# A helical minibinder against a Peptidase M15A domain

The starting design is a 90-residue minibinder that lays its second and third helices against a largely loop-built surface of its target, a Peptidase M15A C-terminal domain-containing protein. All structures and binding changes here are computed predictions, unconfirmed by measurement.

Target sequence: MRKLTTNFNLSEFVLNKFAKNQAEQQRVIDSLTEDIEKSIEELAKNLQVLRDELGARITVNIGFRPKWWELLRGRSGKSQHACGKAADIVVNGFTPAQVANTIERLIAEGRMKQGGLKAYNTFVHYDIRGVRARW

Starting binder: SNLTVDEMLRLAKAEFKRGKRELNRRLKDDSPRTRRIFELFDMTENSFEDFMEEVAMMRKAGKMTKKIKRKYKKDIRSFLRDLRRTLRKA

Binder helix 2 runs from target Trp135, past target His81 and Arg75, to target Lys17 and Phe18. Helix 3 lies along the target's Tyr120 to Thr122 loop and forms a salt bridge with target Lys118. Every substitution is in the binder, and each mutant is made from and compared with the template, meaning the best design so far.

## The arginine patch and the Tyr120 loop

The first mutant combines Glu49Asn, Glu53Asp, Ile68Phe and Phe79Met. Both glutamates pair with target Arg75, and Glu53 also reaches target Arg73 and Phe18. Binder Ile68 has no stable target contact, while Phe79 rests on target Tyr120. Per the model, the combination probably enhances recognition greatly, and it becomes the template.

Binder Asp53 now bridges target Arg65 and Arg75, despite lying near target Glu70. Asn49 still touches target Arg75, Met79 still touches target Tyr120, and Phe68 finds no steady partner. The shorter acid may suit the arginine pair better, but no single substitution can take the credit.

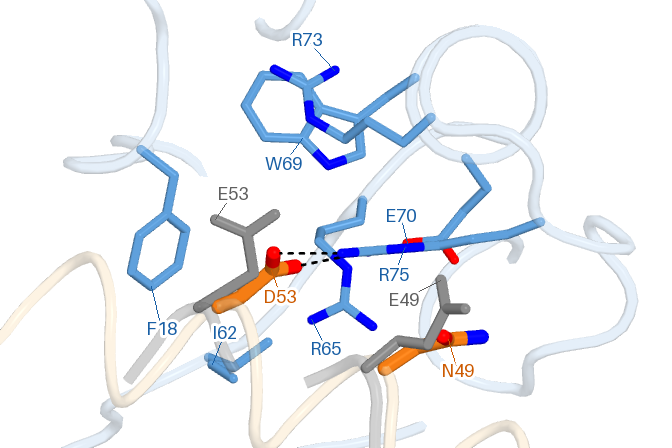
Glu53Asp and Glu49Asn near target Phe18, Arg65, Arg73 and Arg75, with old side chains gray, new ones orange and target residues blue. These views use one predicted model apiece and draw its polar contacts as dashes; the text follows the consensus of the predictions, so the two can differ.

Asp75Gln alters a residue that hydrogen-bonds to both the backbone and side chains of target Asn121 and Thr122. Looking at this substitution, the predicted binding verdict is unfavorable. Glutamine keeps the bonds to Asn121 but loses those to Thr122, suggesting that a longer, neutral side chain grips only part of the loop.

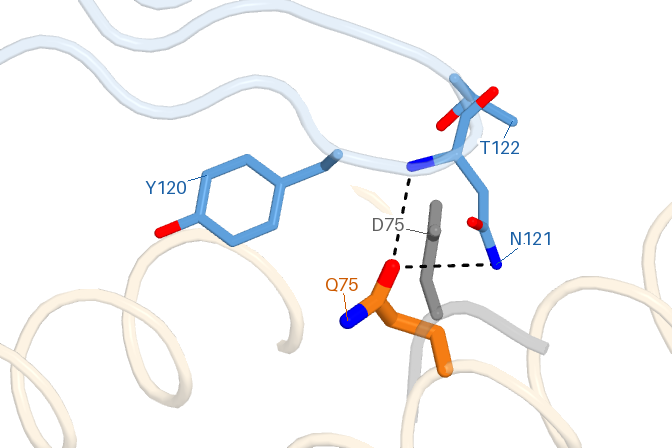
Asp75Gln beside target Tyr120, Asn121 and Thr122.

## Along helix 2 and across to helix 3

Leu40Tyr, Met43Trp, Asp53Trp and Met57Ser come together. Binder Leu40 and Met43 lie against target Trp135, Asp53 holds the arginine pair, and Met57 covers target Lys17, Phe18 and Asn61. On this prediction, the set would make binding much weaker. The binder docks differently, with its Trp43 near target Arg65 and Trp69 and its Trp53 on target Trp135. The added bulk and lost charge probably rule out the original fit.

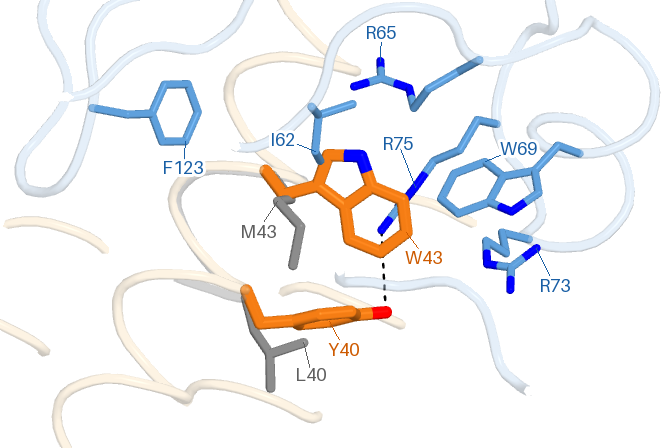
Met43Trp and Leu40Tyr near target Arg65, Trp69 and Arg75, with the old binder laid onto the new pose.

Asp50Ala removes a carboxylate that pairs with target Arg65 and hydrogen-bonds to target His81, close to target Asp88. Per the model, it probably impairs recognition severely. No reliable binding arrangement emerges, which suggests that these polar contacts anchor the binder despite the neighboring negative charge.

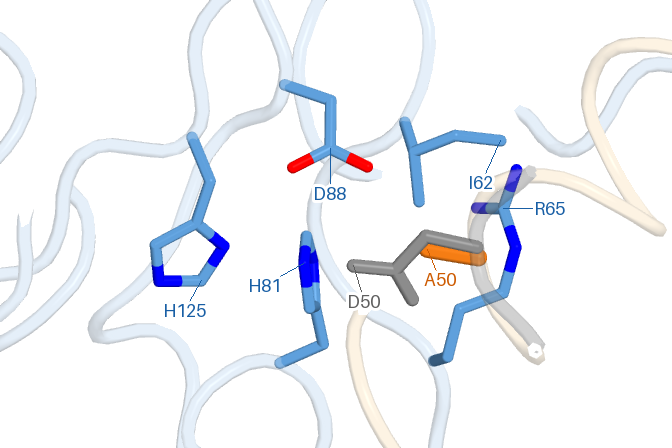
Asp50Ala among target Arg65, His81 and Asp88.

Asp75Tyr puts an aromatic ring where the aspartate bonds to target Asn121 and Thr122. Here the computed verdict is strongly unfavorable. The binder cannot be placed with confidence, plausibly because tyrosine is too large and cannot reproduce the carboxylate's hydrogen bonds.

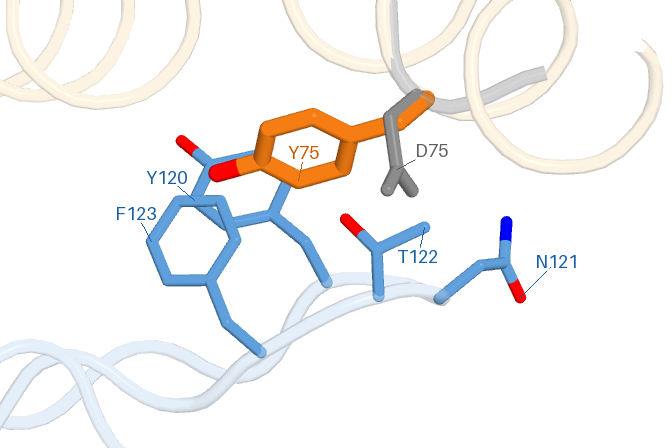
Asp75Tyr laid onto the earlier pose, beside target Tyr120, Asn121 and Thr122.

## The Trp135 surface

Met43Phe replaces a flexible side chain lying on target Ala133 and Trp135. On this prediction, it would make binding weaker. The ring keeps both contacts and adds target Arg129, so the contacts alone do not explain the loss.

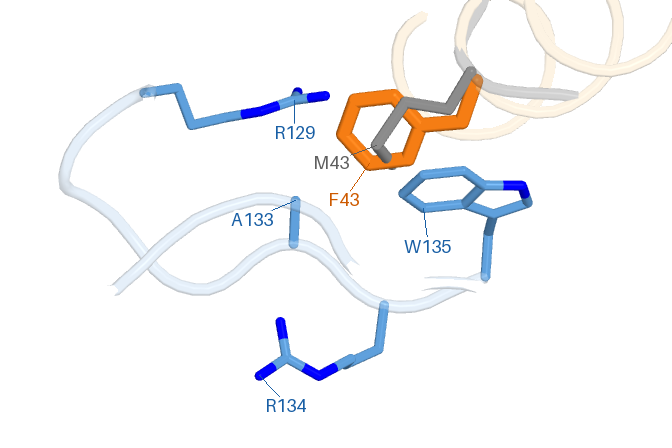
Met43Phe against target Arg129, Ala133 and Trp135.

Met43Ile offers the same two target residues a branched side chain. Per the model, it probably impairs recognition. Isoleucine retains target Trp135 but no longer reaches Ala133. Taken with phenylalanine, this suggests that methionine's combination of reach and flexibility suits the surface.

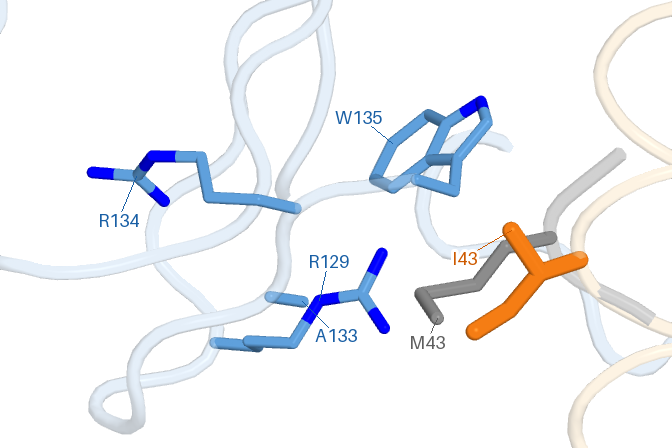
Met43Ile near target Ala133 and Trp135.

## The middle of helix 2 and its surroundings

Met52Trp enlarges a residue that only grazes target Arg75. The predicted verdict is neutral, and the template keeps methionine. Tryptophan makes the same glancing contact, so this position probably lies too far toward the edge to matter much.

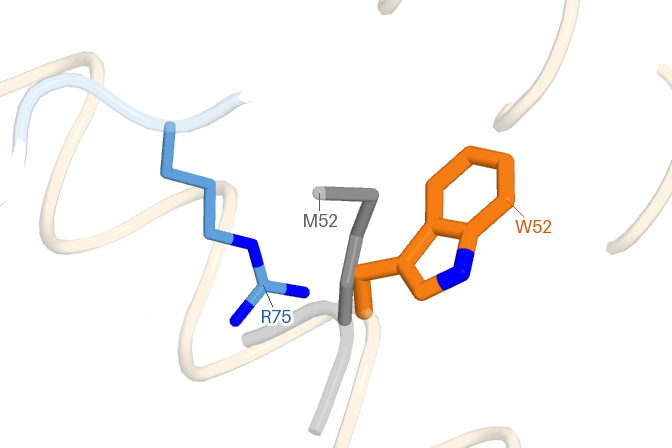
Met52Trp near target Arg75.

Asp53Ala trims the residue that rests on target Phe18 and pairs with target Arg65 and Arg75. On this prediction, binding would be much weaker. Alanine still touches Phe18 but forms neither salt bridge, pointing to charge as this position's main contribution.

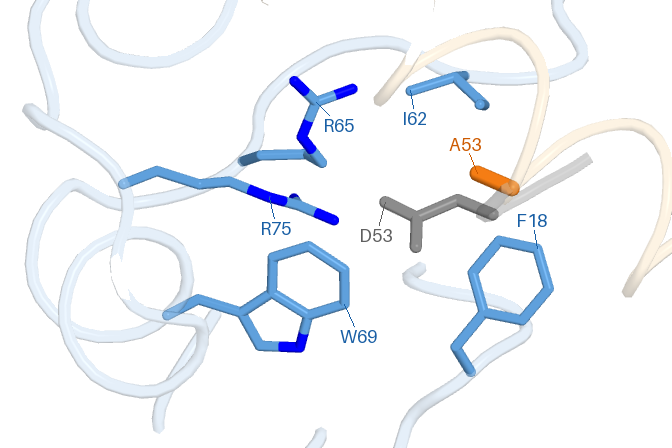
Asp53Ala beside target Phe18, Arg65 and Arg75.

The next mutant carries Ser47Leu, Glu54Met, Lys71Ser and Asp82Trp. In the template, Ser47 contacts target Tyr120 and hydrogen-bonds to target Trp135, Glu54 bonds to target Asn61, Lys71 touches target Thr122, and Asp82 pairs with target Lys118. Per the model, the set probably impairs recognition.

Binder Leu47 lies against target Lys118, Tyr120, His125 and Trp135, and Met54 against target Asn61, Ile62 and Phe123. Ser71 meets target Asn121, and Trp82 meets target Trp135. The new packing may fail to repay the lost polar bonds, though the individual effects cannot be separated.

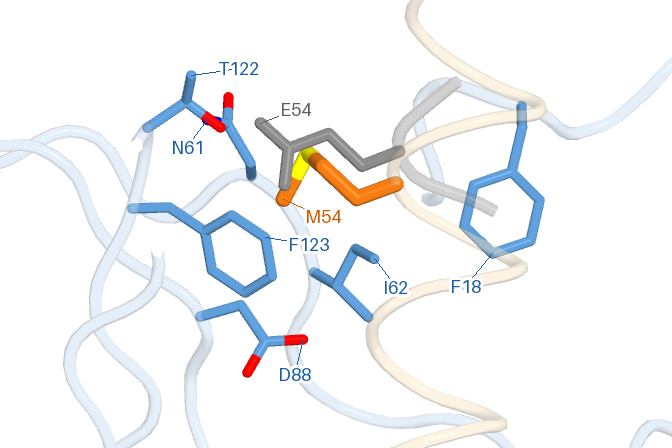
Glu54Met near target Asn61, Ile62 and Phe123.

Thr44Leu, Asp50Gln, Lys71Asn and Asp75Leu span both helices. Binder Thr44 brushes target Trp135 and Lys71 touches target Thr122, while Asp50 holds target Arg65 and His81 and Asp75 holds the target's Tyr120 loop. Looking at this group, the computed verdict is strongly unfavorable. The model finds no convincing complex, most likely because both aspartate networks are disrupted at once.

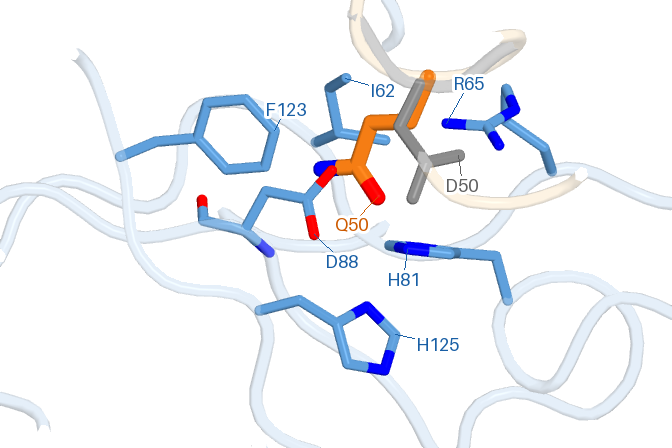
Asp50Gln laid onto the earlier pose, among target Arg65, His81 and Asp88.

Asn46His, Asp50Leu, Glu54Arg and Tyr72Glu change residues that contact, respectively, target Ser79, Arg65 and His81, Asn61, and Thr122. On this prediction, they would make binding much weaker. The binder slips, placing its His46 against target His81, Asp88 and Tyr120. Leu50 lies by target Ser79 and His81, Arg54 moves to target Gly77, and Glu72 has no lasting contact. Losing Asp50 is a plausible cause, although the other substitutions may contribute.

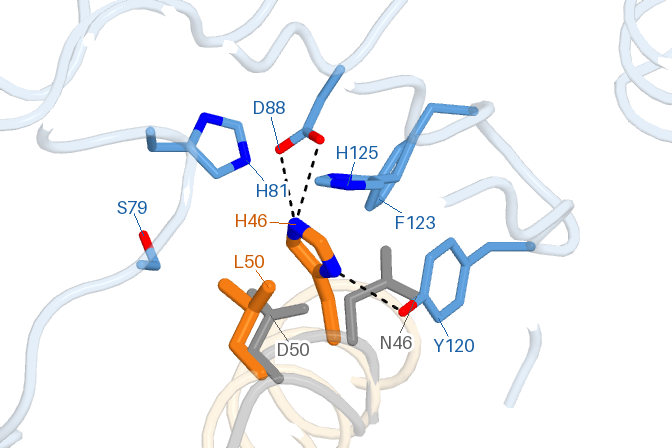
Asp50Leu and Asn46His near target Ser79, His81, Asp88 and Tyr120, with the old binder laid onto the new pose.

Asp53His exchanges the acid between target Arg65 and Arg75 for an imidazole. Per the model, this probably impairs recognition severely. The binder's placement becomes uncertain, and as with alanine, the likely reason is that the arginines need a negative partner.

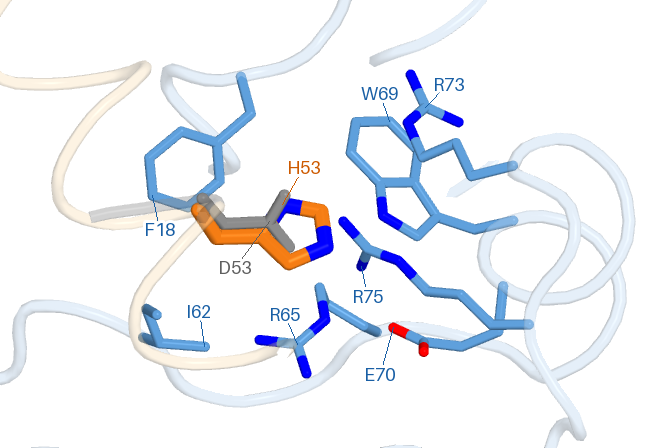
Asp53His laid onto the earlier pose, near target Phe18, Arg65 and Arg75.

## Beside target Phe123 and Lys78

Phe51Leu shrinks a side chain that leans on target Phe123. The predicted binding verdict is favorable, and this mutant becomes the template. Leucine only skims target Thr122 and Phe123. Meanwhile binder Asp50 loses its packing against target His81, though not its hydrogen bond, and binder Glu54 loses its bond to target Asn61. These contacts do not explain the gain, but relief of crowding is one possibility.

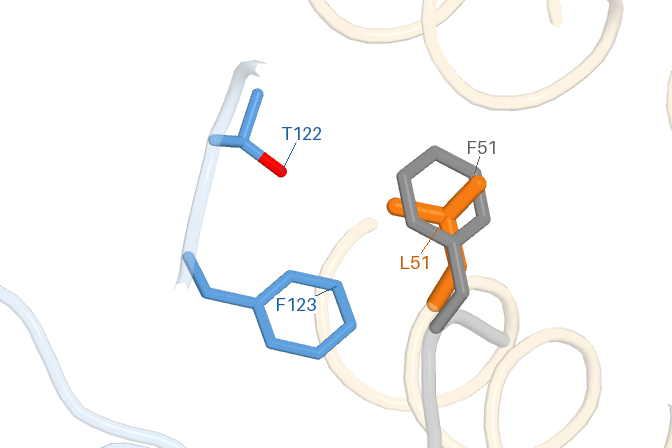
Phe51Leu beside target Thr122 and Phe123.

Asp42Glu lengthens an acid that scarcely reaches target Lys78. On this prediction, binding would be essentially no different, so Asp42 stays. Glutamate does lie against the lysine, but without a salt bridge this peripheral contact probably adds little.

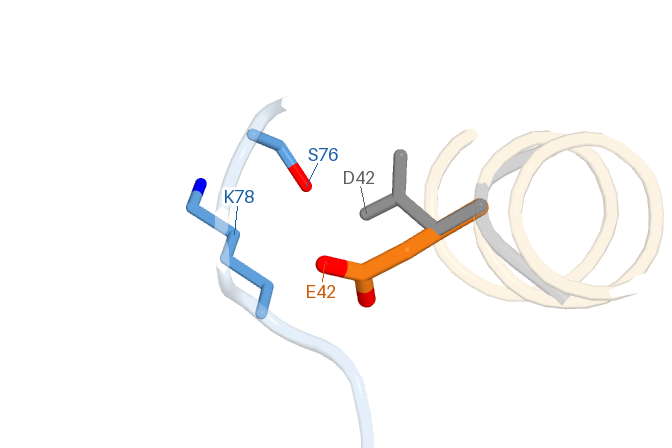
Asp42Glu near target Ser76 and Lys78.

## Around target His81, Tyr120 and Asn61

Asp50Glu extends the residue that now contacts target Ile62 and Asp88, pairs with target Arg65 and bonds to target His81. Per the model, it probably impairs recognition severely. Glutamate bonds to target His81 and His125 but loses the Arg65 salt bridge while staying near Asp88. The site therefore seems to need the charge at aspartate's particular reach.

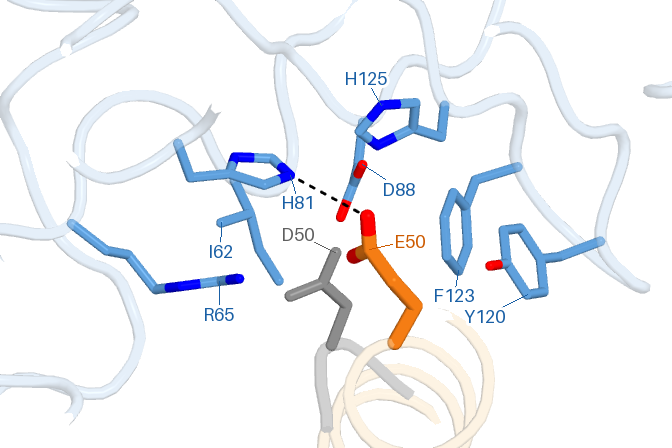
Asp50Glu among target Arg65, His81, Asp88 and His125.

Asp75Glu extends the acid that bonds to the backbone of target Asn121 and Thr122 and to the Thr122 hydroxyl. Looking at this substitution, the computed verdict is strongly unfavorable. The backbone bonds survive, but the hydroxyl bond is lost. That is a modest change for so large an effect, so the extra methylene may also strain the fit.

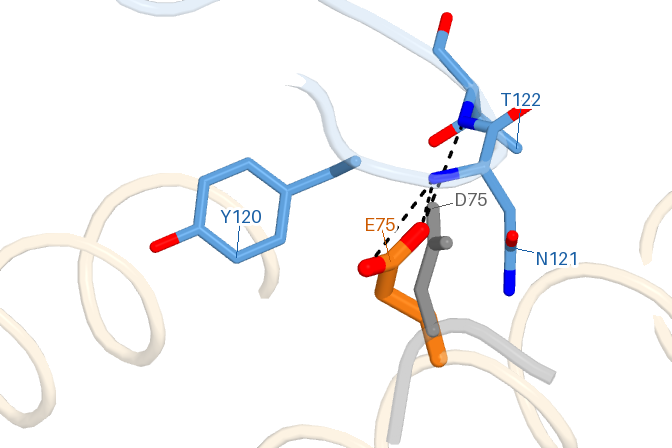
Asp75Glu beside target Tyr120, Asn121 and Thr122.

Ser47Arg replaces a small residue that, in this template, sits against target Tyr120 and hydrogen-bonds to it. On this prediction, it would make binding much weaker. Arginine lies on target Trp135, the binder shifts, and its Asp50 loses target Arg65. There is probably too little room here for a large side chain.

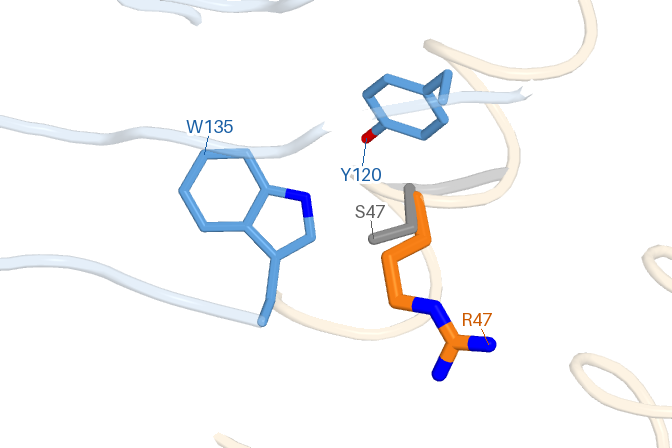
Ser47Arg near target Tyr120 and Trp135, with the old binder laid onto the new pose.

Glu54Ile changes an acid that now touches target Asn61 without a hydrogen bond. Per the model, it probably enhances recognition, and it is carried forward. Isoleucine contacts target Asn61, Ile62 and Phe123, likely replacing an unpaired charge with useful hydrophobic packing. Methionine reached the same residues earlier, but any benefit may have been masked by the accompanying substitutions.

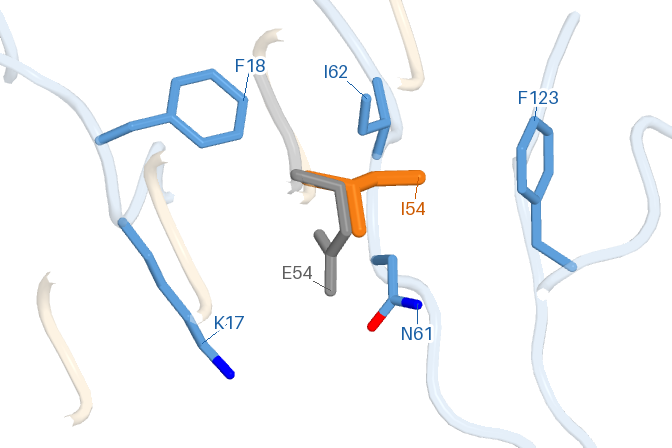
Glu54Ile against target Asn61, Ile62 and Phe123.

## The whole interface

The best design in the series carries Glu49Asn, Phe51Leu, Glu53Asp, Glu54Ile, Ile68Phe and Phe79Met. It is predicted to bind far better than the start, with a confidently modelled interface.

Final binder: SNLTVDEMLRLAKAEFKRGKRELNRRLKDDSPRTRRIFELFDMTENSFNDLMDIVAMMRKAGKMTKKFKRKYKKDIRSMLRDLRRTLRKA

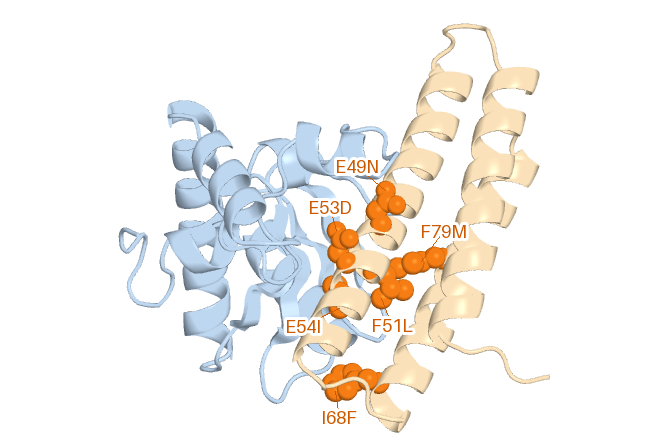
The final complex, with the target pale blue, the binder pale orange and side chains that differ from the start as orange spheres.

The predictions favor a binder anchored by three aspartates. Asp50 engages target Arg65 and His81, Asp53 bridges target Arg65 and Arg75, and Asp75 grips target Asn121 and Thr122. Length appears to matter along with charge, since even glutamate fares poorly at positions 50 and 75.

Around these anchors, the predictions favor a small serine at 47 against target Tyr120, a flexible methionine at 43 on target Trp135, leucine over phenylalanine at 51, and a hydrophobic isoleucine at 54 against target Ile62 and Phe123. Binder positions 42 and 52 tolerate the substitutions tried without benefiting. What they disfavor is removing or lengthening an anchoring acid, or adding bulk at 43 or 47, even when the larger side chain touches more of the target.